# A nanobody against a Bacteroidota antibiotic biosynthesis monooxygenase

The site on this antibiotic biosynthesis monooxygenase from Bacteroidota posed a problem of mixed chemistry. Hydrophobic side chains lay close to both acidic and basic ones, so a binder had to cover nonpolar surface while leaving the nearby charges paired or in water.

Target sequence: MDNQNKFTIIYSFKIFDNKDIEFIQCWKELTELIYKFEGSYGSKLHKVNDNLFIAYAQWPNKDVFNQSGNNLPKTANSLRQKMRECCVEIKKEFEMNSIVIDLLSDKQYNDI

Starting nanobody (VHH) sequence: EVQLVESGGGLVQAGGSLRLSCVASGITLSGKTLAWYRQPPGNERDWVATIRDSSTYYADSVKGRFTVSRDNAKNTLYLQMNSLEPEDTATYYCWDVGNEIWGQGTLVTVSS

Here is the predicted structure of the unmutated complex.
């Protein structure tokens, strides 16, 4: 029952004009460091438009999430600052304590 | 020591106006991305406005009524609030986005 213990978060990122490419690069690099050093299960970044992005992030539990940021290398500080400077607003839209049902597939039904 | 100090809050009748100020010490505001947030009683902090260089951005609920600006010579961020409504009642905070520094807040109460 691994899904019942996962902690997941949806973030929204409102981006300044012409800052989307820099935002994506900083977000990617920072997220890779968080995965490597802070015990996350990773994240997906979705583009709504050039000024709005949504991230879905997974963690083992809320305690691991709440203690994140303590083990990152010093290079993460500048990445975090650069990423935040691309954003008009960063908002934590939802905290979700479990994955109830997961029916995602990478294949269409008729391609199985 | 780095501080952001808000002032200009108070009691005002609906339809009235206030101008909030945020004076920085220990840092220079020029070149920074700066924002106003507000926390209504018993609620979470909500984004109000962001300024970067000459570009300004507003939450839908305040667009057309509030104006964010800054005076680099005075190291001060402003929020001009017009056509105030009871729903604008909140503690208002200034925020240095990149350095993640909050002010102490100034209370605005809008009476009907």

All structures and outcomes here were computed rather than measured, with each binding change reflecting a structure prediction model's assessment of the interface. Residues are numbered sequentially along each chain, without an antibody numbering scheme.

In the starting model, the binder's T33 (CDR1), R52 and Y57 (both CDR2) gathered around the target's F16. The binder's T50 (CDR2) and W47 (framework) met the target strand carrying V88 and E89, while CDR3 faced the helix carrying R80, Q81, R84 and E85. Each variant was made from the running best, initially the starting design.

## CDR3 and the charged helix

The E100->G variant, set against the running best, was predicted to be a weaker binder. In CDR3, E100 had formed salt bridges with the target's R80 and R84 and rested against R84. Glycine has no side chain to do either, which probably explains the loss, although the model could not place this variant reliably.

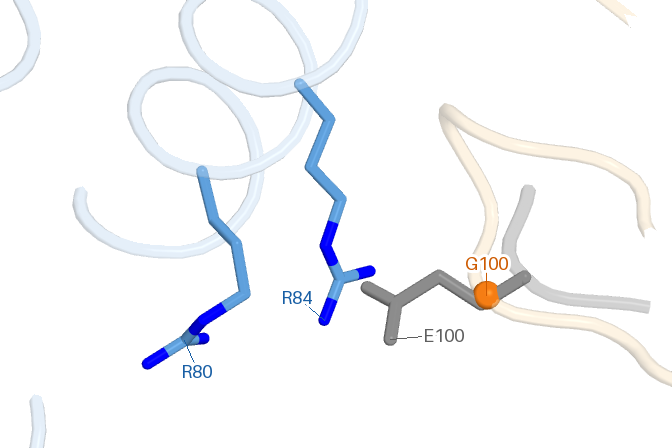
E100->G near the target's R80 and R84, with the old side chain in gray, the new residue in orange and target residues in blue. Each close-up shows one of several predicted models, with close polar atoms joined by dashes; a bond that most other predictions lack is treated as absent in the text.

N99->S yielded a binder expected to grip the target far less firmly. The neighbouring CDR3 residue N99 had only grazed the target's Q81, and the serine variant had no dependable bound structure. So faint a contact does not explain so large a loss; asparagine may have helped to shape the loop.

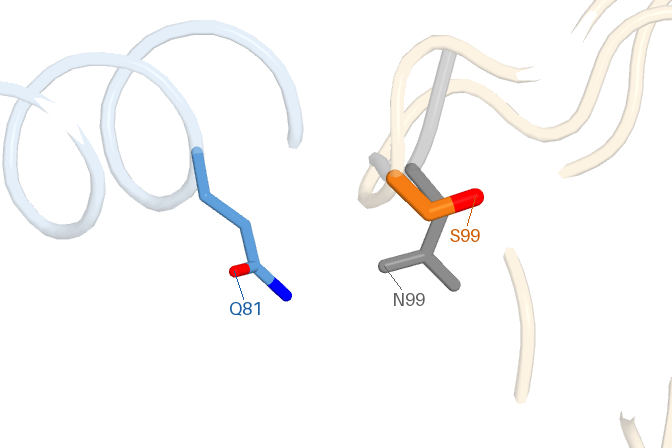
N99->S beside the target's Q81.

## CDR2 at the F16 loop

Modeling suggested that, upon R52->K, the binder lost much of its affinity. R52 had lain against the target's F16 and hydrogen-bonded to the backbone of E85, while sitting near the like-charged K19. Lysine kept the positive charge but has a different hydrogen-bonding geometry, and its complex was too uncertain to interpret. Charge alone was evidently not enough.

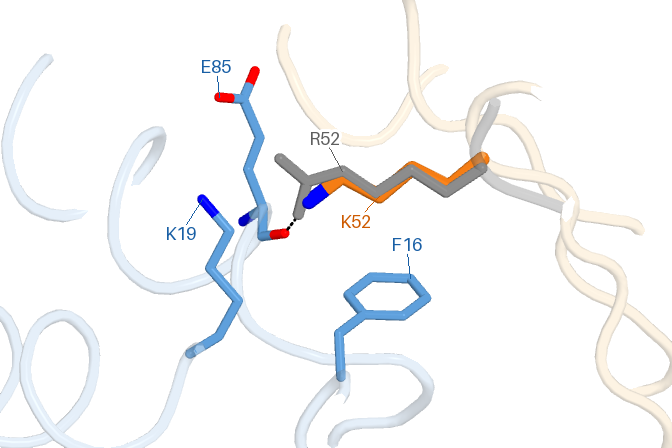
R52->K among the target's F16, K19 and E85.

In terms of predicted binding, R52->Y was a large step backward from the running best. Tyrosine removed the charge near the target's K19 and could in principle stack with F16, but no convincing arrangement emerged. A broad, rigid ring may have fitted poorly where the flexible arginine had been.

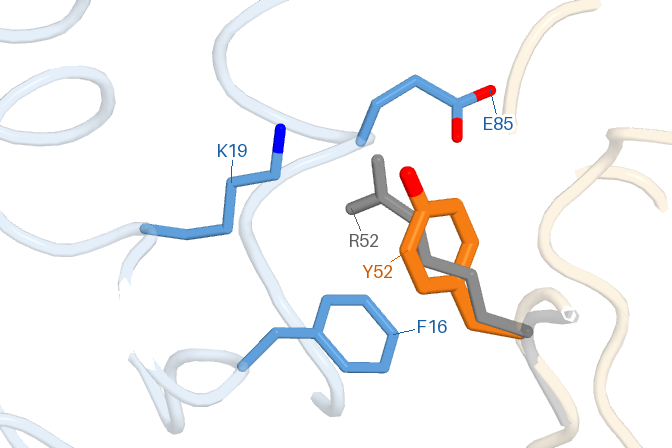
R52->Y, laid onto the earlier design's pose, with the target's F16, K19 and E85.

The R52->V variant's computed binding fell far below that of the running best, again with no trustworthy placement. Valine is compact, but it branches close to the backbone and has no polar group. Either feature might have been unsuitable between the target's F16 ring and the polar surroundings of K19 and E85.

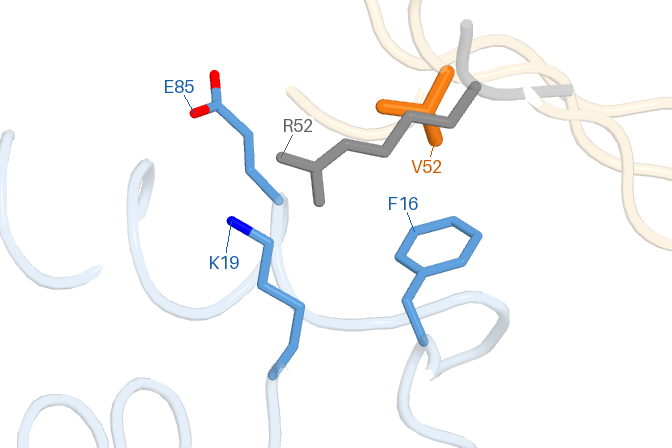
R52->V near the target's F16, K19 and E85.

## The R80 and R84 pair

With E100->Y, the prediction left the running best as much the better binder. An aromatic ring can lie against arginine, but tyrosine lacks the negative charge with which E100 had engaged the target's R80 and R84. The model found no reliable complex, suggesting that bulk was no substitute for the salt bridges.

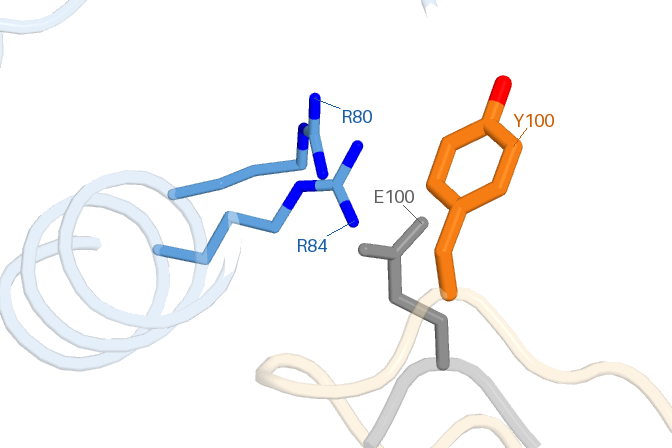
E100->Y facing the target's R80 and R84.

## CDR2 along D17, F16 and V88

The S55->E variant was predicted to be a stronger binder, and it became the running best. S55 in CDR2 had made no consistent contact with the target. The glutamate came close to the target's D17, a like charge, and the binder's R52 lost its hydrogen bond to the E85 backbone. Both changes would ordinarily seem unfavorable, so these contacts do not explain the gain.

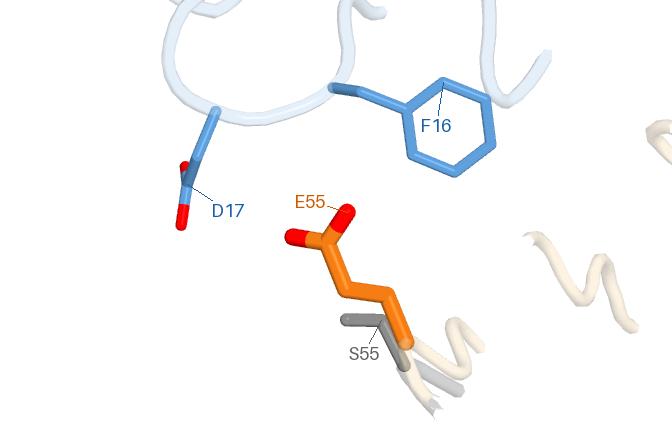
S55->E beside the target's F16 and D17.

Y57->W gave a binder expected to hold the target far less firmly than the running best. Y57 had covered the target's F16 and V88, a hydrophobic pair that might seem to suit tryptophan. No credible binding mode was found, however, perhaps because the larger ring system crowded its neighbours.

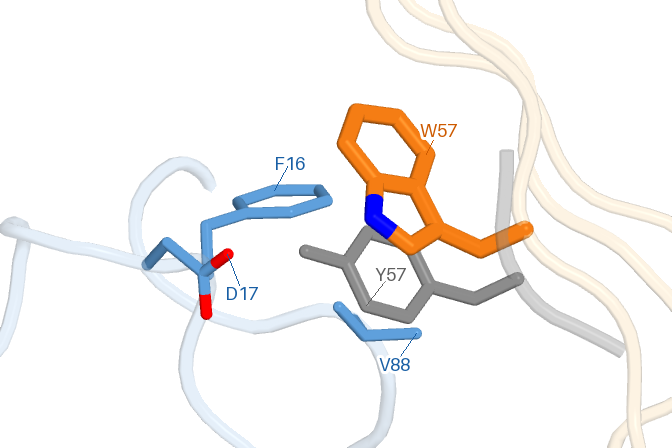
Y57->W near the target's F16, D17 and V88.

Modeling suggested that, upon Y57->V, the binder gained affinity, and the edit was carried forward alongside E55. Valine kept contact with the target's F16 and V88. Elsewhere, the binder's T33 gained a hydrogen bond to the E85 backbone, while R52 recovered its own and came to rest against K19. The smaller side chain may have let these residues settle against the target while still covering the hydrophobic patch.

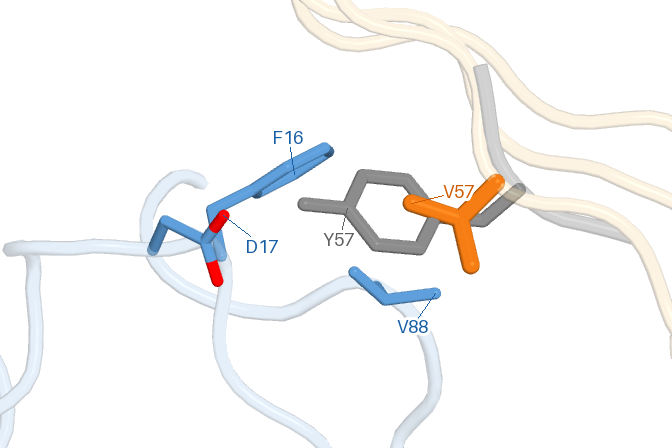
Y57->V with the target's F16, D17 and V88.

For predicted binding, T50->M was a major setback relative to the running best. T50 had touched the target's F16 and V88 and hydrogen-bonded to the V88 backbone, combining nonpolar and polar roles in one short side chain. Methionine is longer and has no hydroxyl, and its variant could not be positioned with confidence. Crowding, loss of the hydrogen bond or both could have been responsible.

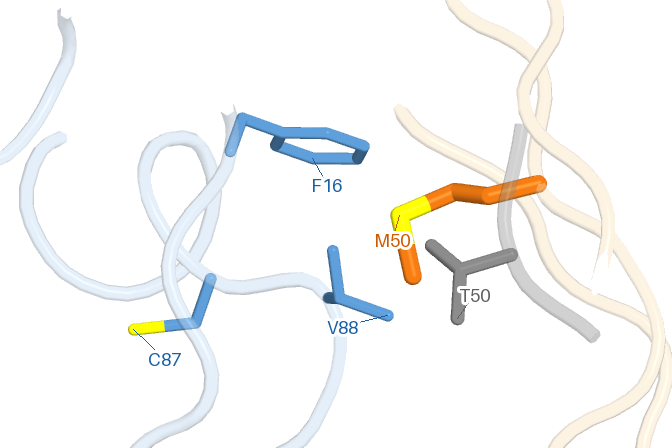
T50->M near the target's F16, C87 and V88.

## CDR3 against R84 and its neighbours

The G98->L variant was computed to underperform the running best by a wide margin. G98 in CDR3 had brushed the target's Q81, R84 and E85, and leucine gave no well-defined complex. Glycine may have allowed a close approach to this polar helix, or a backbone turn that leucine could not easily adopt.

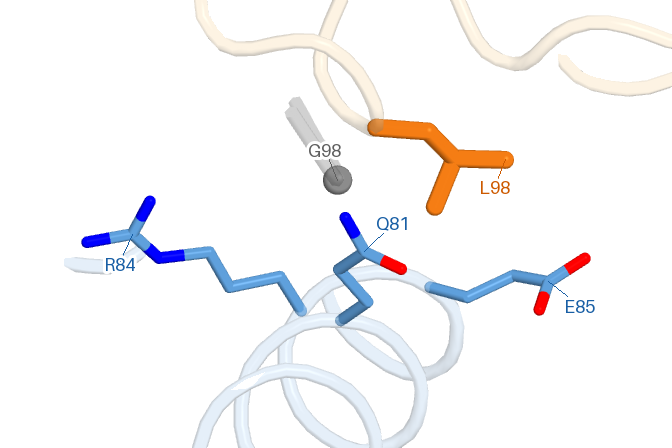
G98->L facing the target's Q81, R84 and E85.

After E100->Q, the running best was still predicted to be the far better binder. Glutamine stayed against the target's R84 and hydrogen-bonded to it, but the salt bridges to R80 and R84 were gone. The binder's V97 also lost its backbone hydrogen bond to R84, and its D96 no longer sat near the target's like-charged E85. Since glutamine nearly matches glutamate in shape, this was the clearest evidence that position 100 needed negative charge.

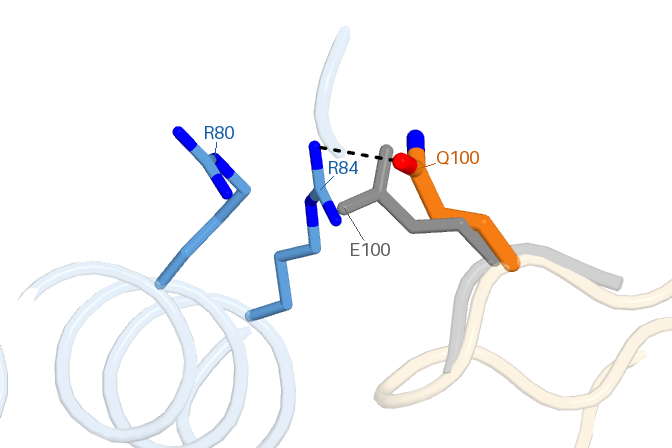
E100->Q beside the target's R80 and R84.

## The rim of F16

The R52->N variant, compared with the running best, was a stronger predicted binder and took its place, retaining E55 and V57. Arginine had touched the target's F16 and K19 and hydrogen-bonded to the E85 backbone; asparagine kept only the F16 contact. Removing a positive charge beside K19 may have helped, but tyrosine and valine had done that too and fared badly. A small, neutral, polar side chain may have been the better fit, though those earlier variants lacked E55 and V57, so the comparison is imperfect.

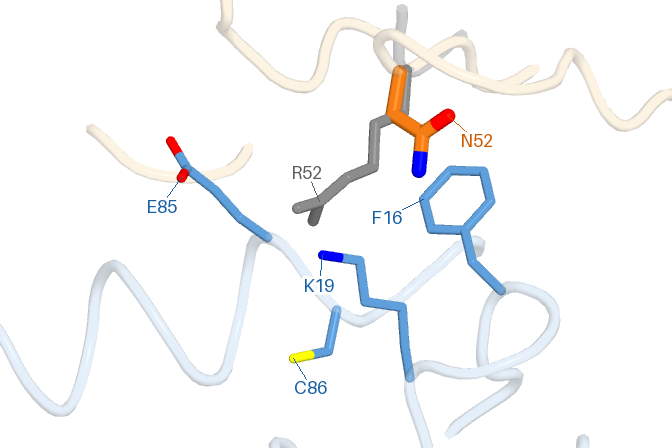
R52->N with the target's F16, K19, E85 and C86.

V57->W produced a binder expected to grip the target less firmly than the running best. This time tryptophan could be placed, keeping valine's contacts with the target's F16 and V88 and also reaching its K14 and N51. The binder's T33 gained hydrogen bonding to E85 as well. The added contacts do not account for a loss, but both tryptophan variants were consistent with a preference for less bulk at position 57.

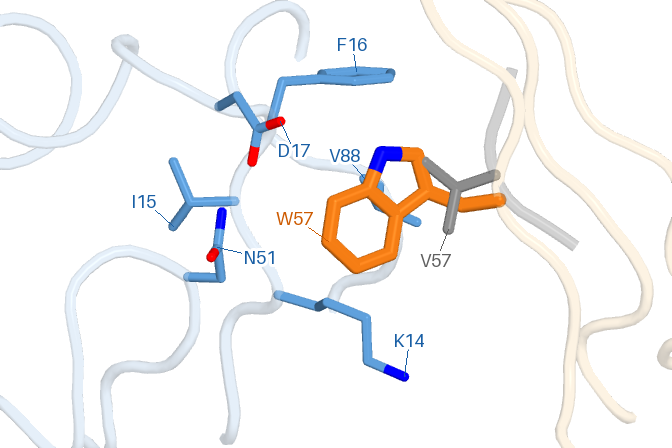
V57->W among the target's K14, I15, F16, D17, N51 and V88.

## CDR1 and CDR3 around the end of the helix

Modeling suggested that, upon V97->I, the binder roughly retained its affinity, and the edit was not kept. Like valine, isoleucine at this CDR3 position lay against the target's R84 and hydrogen-bonded to it through the binder's backbone. It also reached the target's C87 and I90, so there seemed to be room for an extra carbon but little benefit from it.

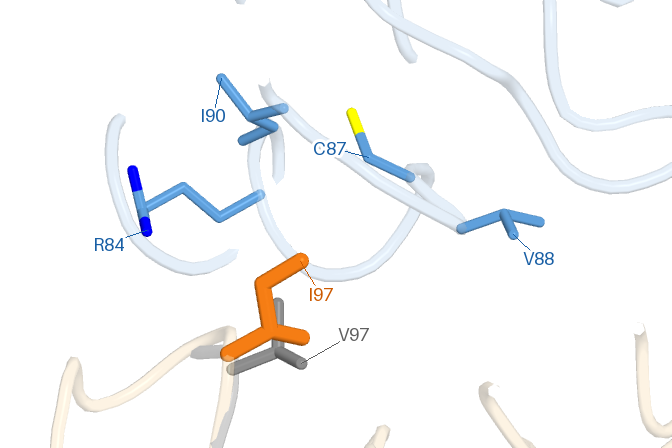
V97->I with the target's R84, C87, V88 and I90.

In terms of predicted binding, T33->R was a long step back from the running best. T33 in CDR1 had nestled against the target's F16 and E85 and hydrogen-bonded to the E85 backbone. Arginine might have paired with that glutamate, but its complex remained unresolved. It was probably too long for the space that threonine had filled.

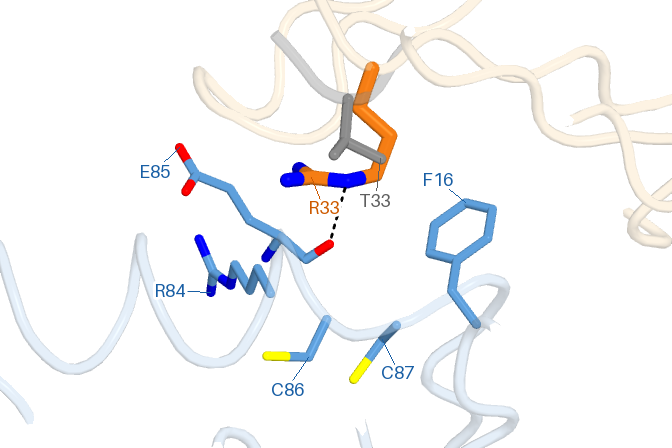
T33->R near the target's F16, R84, E85, C86 and C87.

The N99->Y variant's modelled binding fell short of the running best. Tyrosine made fuller contact with the target's Q81, which asparagine had only skimmed, so the contacts offer no explanation. With both serine and tyrosine predicted to lose ground, asparagine's contribution may have lain in the conformation of CDR3.

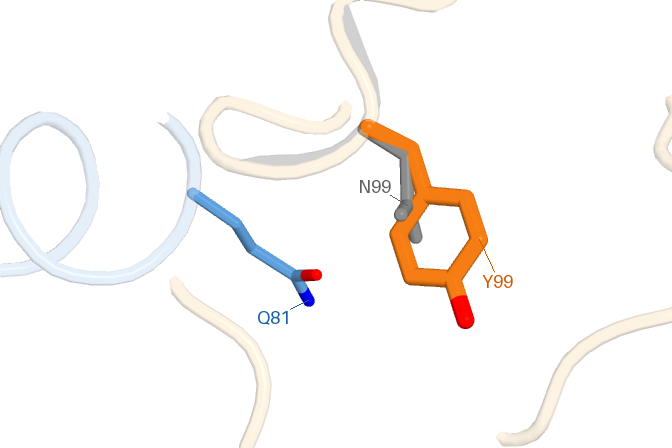
N99->Y beside the target's Q81.

## The whole interface

The best design overall carried R52->N/S55->E/Y57->V, all in CDR2. It was predicted to bind far better than the starting design, with a confidently modelled interface. In this model, the binder's E55 lay against the target's F16 and D17 and hydrogen-bonded to the D17 backbone, which may have offset the like charges.

Final nanobody sequence: EVQLVESGGGLVQAGGSLRLSCVASGITLSGKTLAWYRQPPGNERDWVATINDSETVYADSVKGRFTVSRDNAKNTLYLQMNSLEPEDTATYYCWDVGNEIWGQGTLVTVSS

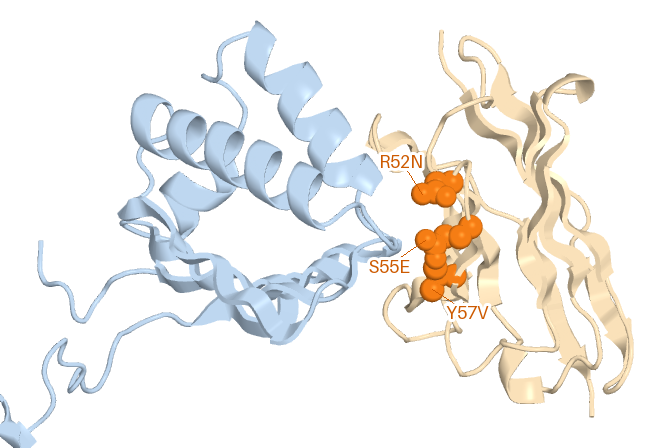
The final complex, with the target in pale blue, the binder in pale orange and side chains that differ from the start as orange spheres.

The predictions favored compact binder side chains around the target's F16 and V88: threonines at 33 and 50, each hydrogen-bonding to the target backbone, a neutral asparagine at 52 and a hydrophobic valine at 57. Glutamate was preferred to serine at 55. The binder's W47 covered the target's V88 and E89, though it was never varied.

At the helix, the predictions favored a negative charge at binder position 100 to pair with the target's R80 and R84, with valine or isoleucine at 97, glycine at 98 and asparagine at 99. They argued against neutralizing E100, adding bulk at 33, 50, 57 or 98, and placing lysine, tyrosine or valine at 52.